# Editing a minibinder against a Kocuria DUF1918 protein

The target, a DUF1918 domain-containing protein from Kocuria: MTAPSPTTAPARWILGLSRVAPGDRIEVWEHRKLRCTGTVSQVAPHLGVLWLLEDRTGIPRLATLRDHRLRRCPLRPAA

The starting 75-residue minibinder: SRRYRVRFDDGSTVEISEAELARIRALKRRGSLPSQALRTASGAWLALDANNNLIVIDPKGRAIAYNADGFEFRQ

This is the structural model for those sequences.
Amino acid sequence: MTAPSPTTAPARWILGLSRVAPGDRIEVWEHRKLRCTGTVSQVAPHLGVLWLLEDRTGIPRLATLRDHRLRRCPLRPAA
Amino acid sequence: SRRYRVRFDDGSTVEISEAELARIRALKRRGSLPSQALRTASGAWLALDANNNLIVIDPKGRAIAYNADGFEFRQ
């Protein structure tokens, strides 16, 4: 058994919502701009939508793959 | 004031008032993208996507979408 290598967890753009779950941390991007970050509250994969609570405000917001680019938050800070 | 009944696949319903629809449209016009969701008196959540499709989410997390003409749609 080999020792696990360090992995660089790449920024992961979300292409479908089937593996997105409540509690996941995501970024919502529009036209190369980060619009908000938050924690997923609910997911409707058959509609291509999810609902998140925005980090700074607690405001619930709708994000969709049709309207936005979605990315998982980085697993480690940029150094 | 007019109320609208939304039926989910399990036969359950939530109701949405005309005032709640007007409020969600006003929230979207203020440029809150991604769109701010509005909780209804019936306990559902409403939001508009960029094309003004209405997304209705019941308290159990089931979701239905309607286009601007009022017809249900799926992705």
């Amino acid at each position: 058994m080999t020792a696990p290598s360090p992995t660089t967890a790449p920024a992961r753009w979300i292409l479908g919502l089937s593996r997105v779950a409540p509690g996941d941390r995501i970024e919502v991007w529009e036209h190369r701009k980060l619009r908000c970050t938050g924690t997923v509250s609910q997911v409707a994969p058959h509609l291509g939508v999810l609902w998140l609570l925005e980090d700074r405000t607690g405001i619930p917001r709708l994000a969709t793959l049709r309207d936005h680019r979605l990315r998982r938050c980085p697993l480690r800070p940029a150094a | 004031s007019r109320r609208y009944r939304v039926r989910f696949d399990d036969g359950s319903t939530v109701e949405i008032s005309e005032a709640e629809l007007a409020r969600i449209r006003a929230l979207k016009r203020r440029g809150s993208l991604p769109s701010q969701a509005l909780r209804t008196a019936s306990g559902a959540w409403l939001a508009l996507d960029a094309n003004n499709n209405l997304i209705v989410i019941d308290p159990k997390g089931r979701a239905i979408a309607y286009n601007a003409d009022g017809f249900e749609f799926r992705q």

The site centers on the target strand that begins at Ile59. The binder's loop from Pro34 to Ala37 hydrogen-bonds to it, while the binder's own strands cover target Trp51, Leu62 and the helical His46 and Leu47. Nearby, binder Asp49 forms a salt bridge with target Arg66.

All structures and binding effects here are computed, reflecting how a predicted interface is judged, and none is measured. Each mutant carries a pair of binder edits and is compared with the template, the best design so far.

## Mutant 1

The edits are Leu33 to Gly and Trp45 to Phe. Loop residue Leu33 grazes target Glu30, Arg35 and Arg61, while strand residue Trp45 packs against target Trp51 and Pro60.

Computed binding goes up, and both edits enter the template. Phe45 keeps the same partners, Gly33 loses the touch on Arg61, and binder Pro34 now reaches target Arg35. Trimming bulk may let the surfaces settle together, though either edit could be responsible.

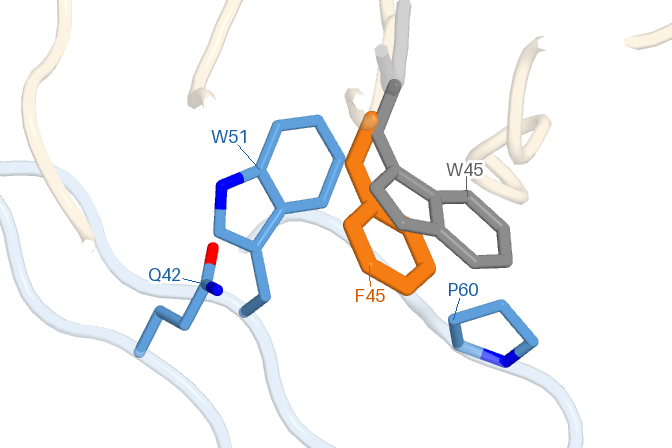
Trp45 to Phe beside target Gln42, Trp51 and Pro60, with the old side chain gray, the new one orange and target residues blue. Only one of the repeated predictions is pictured each time, with dashes for its possible hydrogen bonds; a bond that most other predictions lack is treated as absent in the text.

## Mutant 2

Next come Ile55 to Leu and Ala63 to Thr, both on strands. Ile55 lies against target Trp51 and Leu62, and Ala63 makes a backbone hydrogen bond to target His46.

The pair is predicted to destabilize the complex severely, and no reliable pose emerges. Shifting a branch at 55 or adding one at 63 might spoil a close fit.

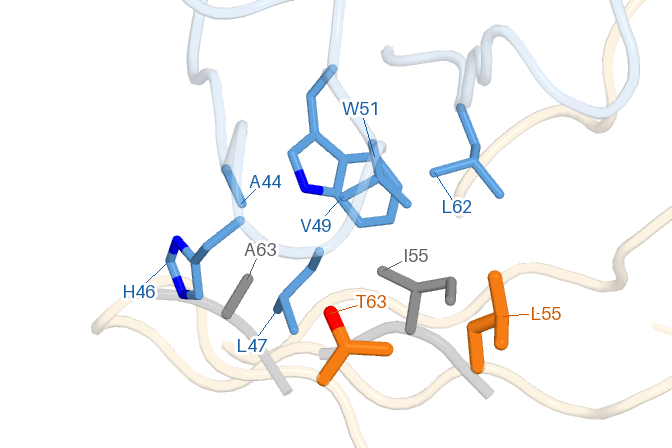
Ile55 to Leu and Ala63 to Thr near target His46, Trp51 and Leu62.

## Mutant 3

This mutant changes Leu48 to Ile and Ile57 to Val. Both are strand residues: Leu48 just brushes target Leu62, and Ile57 rests on target Gln42 and Trp51.

Computed binding falls steeply, and the binder cannot be placed with confidence. Valine may be too short to cover Trp51, although Ile48 could also contribute.

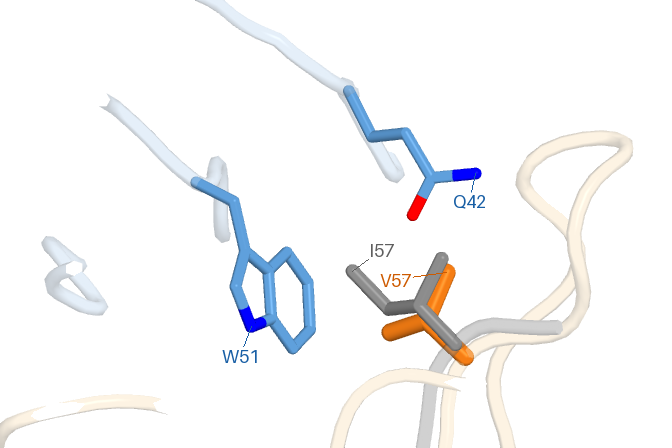
Ile57 to Val beside target Gln42 and Trp51.

## Mutant 4

Here the edits are Gly31 to Ser, at a loop position without a consistent target contact, and Ala47 to Gly, where a strand methyl group meets target Leu62.

The changes are predicted to stabilize the complex, so the template takes both. Ser31 lightly touches target Arg61, Gly47 only skims Leu62, and binder Phe45 leaves target Pro60. These contacts do not readily explain the gain.

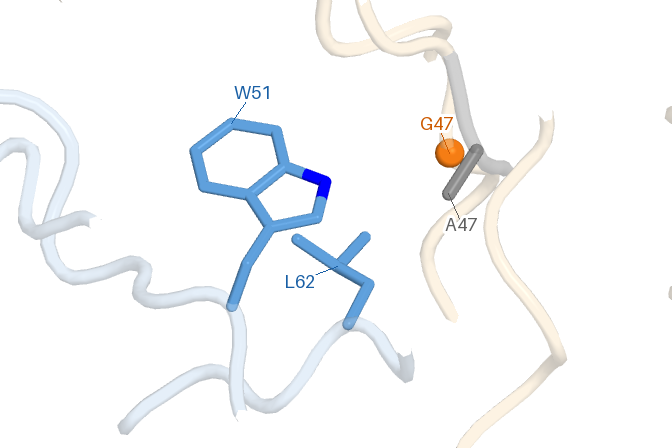
Ala47 to Gly near target Trp51 and Leu62.

## Mutant 5

In the loop, we have Ser35 to Pro and Gln36 to Arg. Ser35 shares a main-chain hydrogen bond with target Leu62, and Gln36 leans on target Ile59.

Computed binding goes down, although both contacts survive. Proline's restricted backbone or arginine's charge might suit this strand poorly, but the contacts leave the cause open.

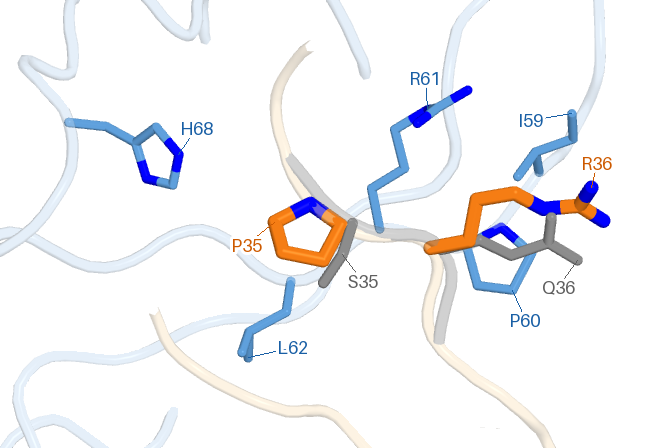
Ser35 to Pro and Gln36 to Arg along target Ile59 to Leu62.

## Mutant 6

The edits are Pro34 to Leu and Phe73 to Leu. Pro34 nestles among target Val28, Arg35, Arg61 and His68, its backbone hydrogen-bonded to Arg61. Phe73 makes glancing contact with target Leu47 and Arg66.

A large destabilization is predicted. Leu34 keeps the hydrogen bond and trades Arg35 for Cys36, Leu73 has no lasting contact, and binder Asp49 loses its salt bridge to target Arg66. Removing proline's ring may loosen the loop, though the edit at 73 could matter too.

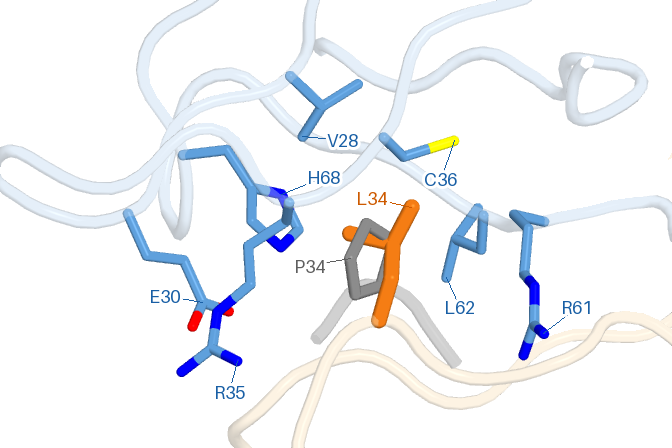
Pro34 to Leu among target Val28, Arg35, Cys36, Arg61 and His68.

## Mutant 7

Now Pro34 to Ile, in that same target patch, accompanies Leu48 to Met, at the fringe of target Leu62.

Computed binding drops. Ile34 packs against target Val28, Cys36, Arg61 and Leu62 and retains the backbone bond, while Met48 stays peripheral. Hydrophobicity alone seems not to replace proline's shape and rigidity.

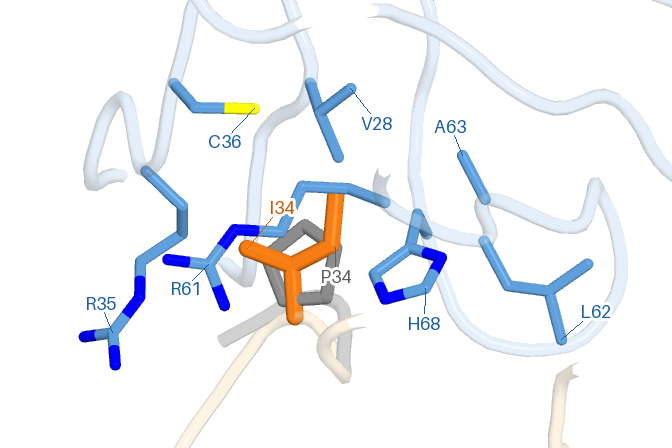
Pro34 to Ile among target Val28, Cys36, Arg61 and Leu62.

## Mutant 8

This pair is Gln36 to Phe and Ala37 to Tyr. Gln36 contacts target Ile59, and its loop neighbor Ala37 sits against target Pro60, joined to it by a main-chain hydrogen bond.

The complex is predicted to be far less stable, with no dependable binding geometry. Aromatic rings may crowd a stretch where the backbones must approach closely.

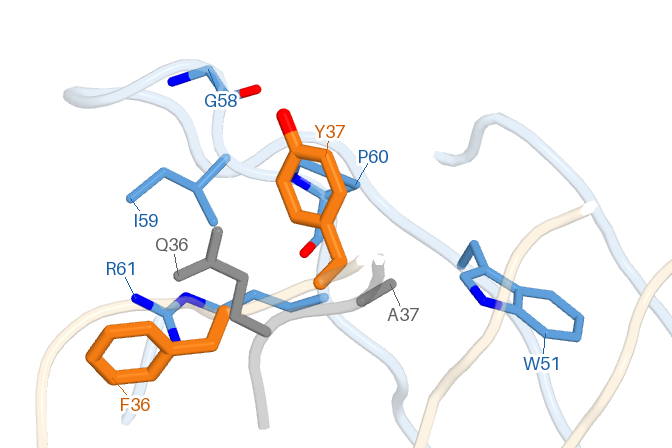
Ala37 to Tyr and Gln36 to Phe, overlaid on the template's pose, beside target Ile59 and Pro60.

## Mutant 9

The edits are Phe45 to Leu and Ile57 to Leu, on neighboring strands. Both old side chains lie against target Trp51, and Ile57 also meets target Gln42.

Computed binding rises sharply, and this becomes the template. The leucines keep exactly those partners, so the gain probably comes from a better fit around the tryptophan's flat ring. Neither edit can be credited alone.

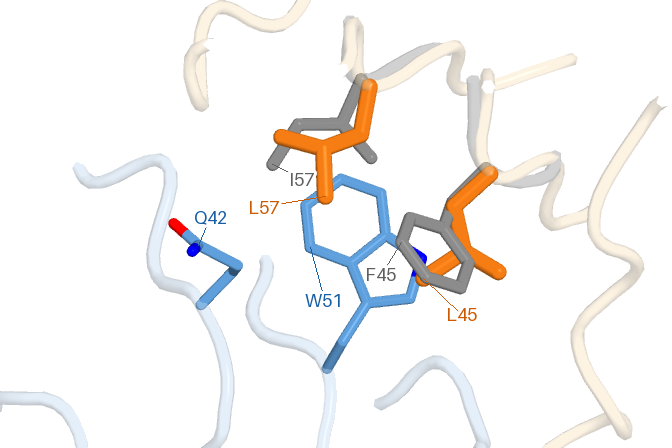
Ile57 to Leu and Phe45 to Leu beside target Gln42 and Trp51.

## Mutant 10

Here Pro34 to Asp is combined with Ala63 to Val. In this template Pro34 contacts target Val28, Cys36, Arg61 and Ala63. The binder's own Ala63 touches target Trp51 and hydrogen-bonds to target His46.

These edits are predicted to destabilize the complex greatly. Asp34 forms a salt bridge with Arg61 but gives up proline's packing. Val63 meets target Ala44, Leu47 and Trp51 without the His46 bond. Binder Leu45 gains target Pro60, but the Asp49 salt bridge disappears. The new charge pair apparently cannot repay these losses.

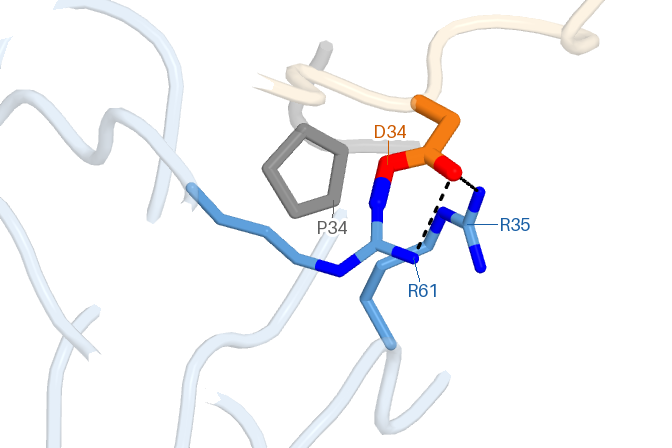
Pro34 to Asp near target Arg35 and Arg61, with the old binder overlaid on the new pose.

## Mutant 11

The edits are Ala50 to Phe and Ile55 to Val. Loop residue Ala50 touches target Asp67 and makes a backbone hydrogen bond to it, while Ile55 spans target Trp51 and Leu62.

Computed binding goes down a long way. Phe50 turns up against target Val28, Cys36, Arg61 and His68, its backbone bonded to Arg35. Val55 loses Trp51, and binder Ala63 loses its His46 bond. Since Phe50 occupies Pro34's usual patch, the binder seems to have shifted, perhaps through added bulk at 50 or weaker anchoring at 55.

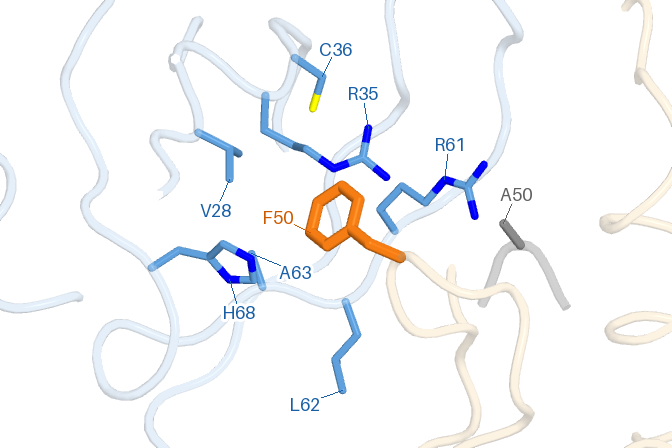
Ala50 to Phe near target Val28, Arg35, Cys36, Arg61 and His68, with the old binder overlaid on the new pose.

## Mutant 12

Ala50 to Phe, beside target Asp67, is now paired with Phe73 to Glu, at the edge of target Leu47 and Arg66.

The prediction is a less stable complex. Phe50 keeps the Asp67 bond and extends to target Glu30 and His68, and binder Pro34 also meets His68. Glu73 finds no regular partner. A nonpolar ring may suit these acidic surroundings poorly, or Phe73 may be missed.

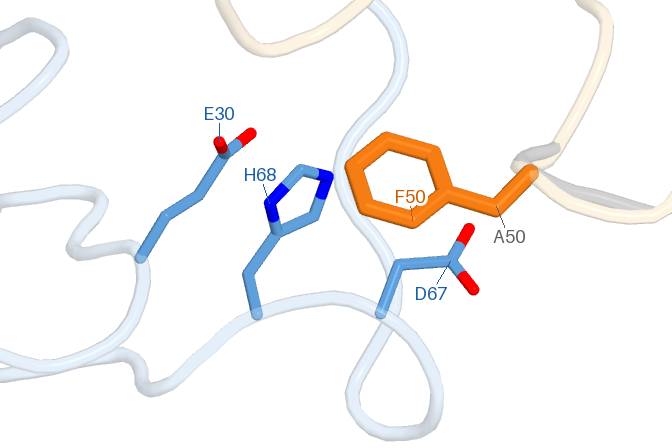
Ala50 to Phe beside target Glu30, Asp67 and His68.

## Mutant 13

On one strand, the edits are Asn53 to Asp and Leu57 to Arg. Asn53 only skirts target Arg66, whereas Leu57 packs against target Gln42 and Trp51.

Computed binding plunges, leaving no trustworthy pose. Forcing a long, charged side chain into the packing around Trp51 is a plausible cause, though Asp53 is not tested alone.

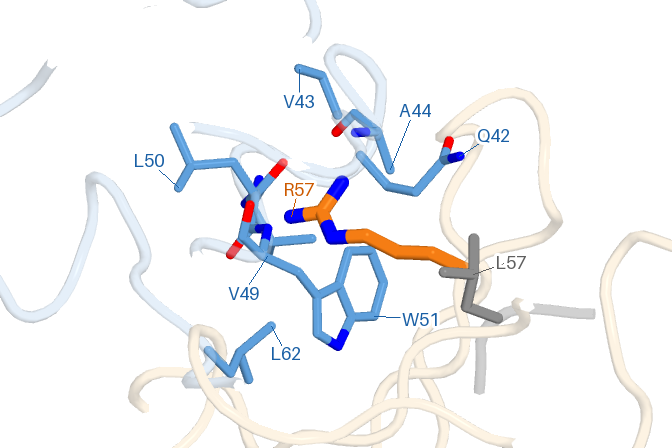
Leu57 to Arg, overlaid on the template's pose, near target Gln42, Val49 and Trp51.

## Mutant 14

This mutant carries Gly33 to Asp and Leu57 to Thr. Gly33 lies loosely by target Glu30, Arg35 and His68, and Leu57 covers target Gln42 and Trp51.

Strong destabilization is predicted. Yet Asp33 forms salt bridges with target Arg35 and Arg61, and Thr57 hydrogen-bonds to Trp51, keeping that packing but not Gln42. Binder Ala37 reaches Trp51, and the backbone of binder Asp58 bonds to Gln42. Exposed polar contacts compete with water and probably cannot replace leucine's nonpolar surface.

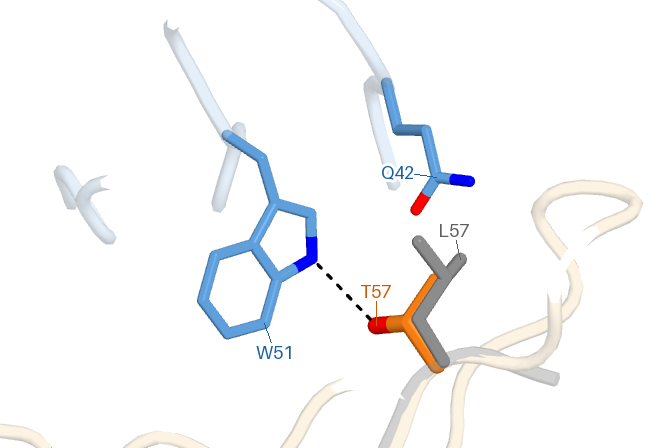
Leu57 to Thr beside target Gln42 and Trp51.

## Mutant 15

The loop edits here are Ser32 to Thr and Ala50 to Leu. Ser32 grazes target Glu30 and Arg35, and Ala50 abuts and hydrogen-bonds to target Asp67.

Computed binding declines. Thr32 adds a backbone hydrogen bond to Arg35, and Leu50 preserves the Asp67 contacts, so nothing obvious is lost. As with phenylalanine, nonpolar bulk at 50 may be unwelcome.

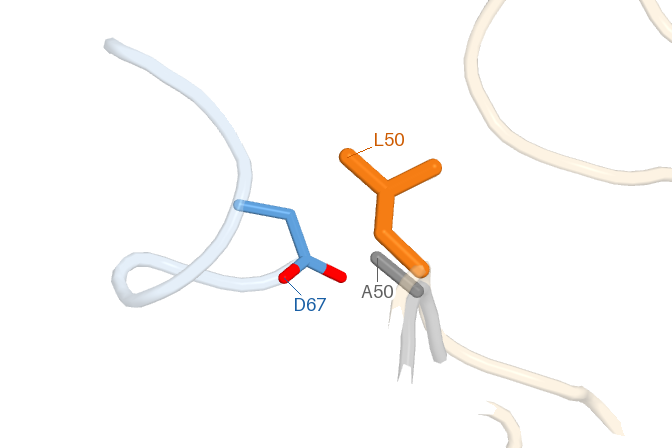
Ala50 to Leu beside target Asp67.

## Mutant 16

The edits are Ser35 to Leu and Gln36 to Phe, where the loop pairs with the backbone of target Leu62 and rests on target Ile59.

They are predicted to destabilize the complex heavily, and the pose becomes uncertain. Both mutants containing Phe36 behave this way, which casts suspicion on the ring without clearing its partner edits.

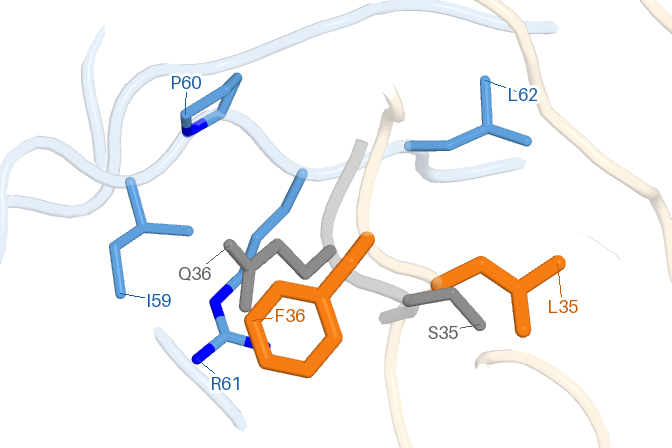
Ser35 to Leu and Gln36 to Phe along target Ile59 to Leu62.

## What this target wants from a binder

The best design is mutant 9: SRRYRVRFDDGSTVEISEAELARIRALKRRSSGPSQALRTASGALLGLDANNNLIVLDPKGRAIAYNADGFEFRQ

It differs from the start by Ser31, Gly33, Leu45, Gly47 and Leu57, with a confidently modelled interface and much stronger computed binding.

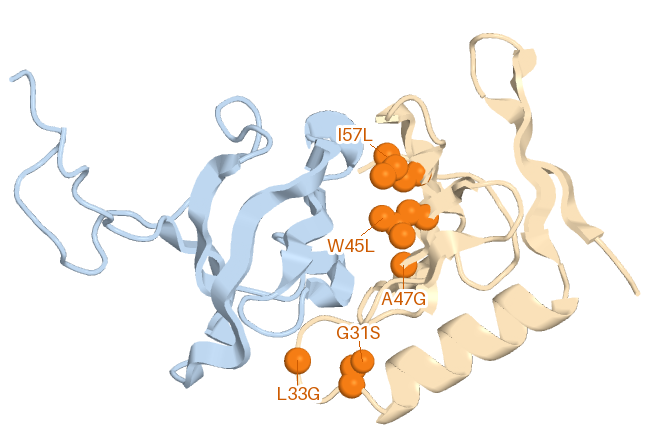
The final complex, with the target pale blue, the binder pale orange and side chains that differ from the start as orange spheres.

The predictions favor medium-sized aliphatic side chains around target Trp51: binder Leu45, Leu57 and Ile55, the last also covering target Leu62. Along the target strand from Ile59, they favor binder Pro34, Ser35, Gln36 and Ala37, combining proline's packing with backbone hydrogen bonds. Alanine is preferred at binder positions 50 and 63, whose backbones bond to target Asp67 and His46. The best design also retains the salt bridge from binder Asp49 to target Arg66, and binder Ala65 and Gln75 against target Leu47.

Because the edits come in pairs, these preferences are inferences. The predictions argue against replacing Pro34, shortening 55, putting short, polar or charged residues at 57, and adding bulk at 35 to 37, 50 or 63. They favor preserving close packing over trading it for new salt bridges.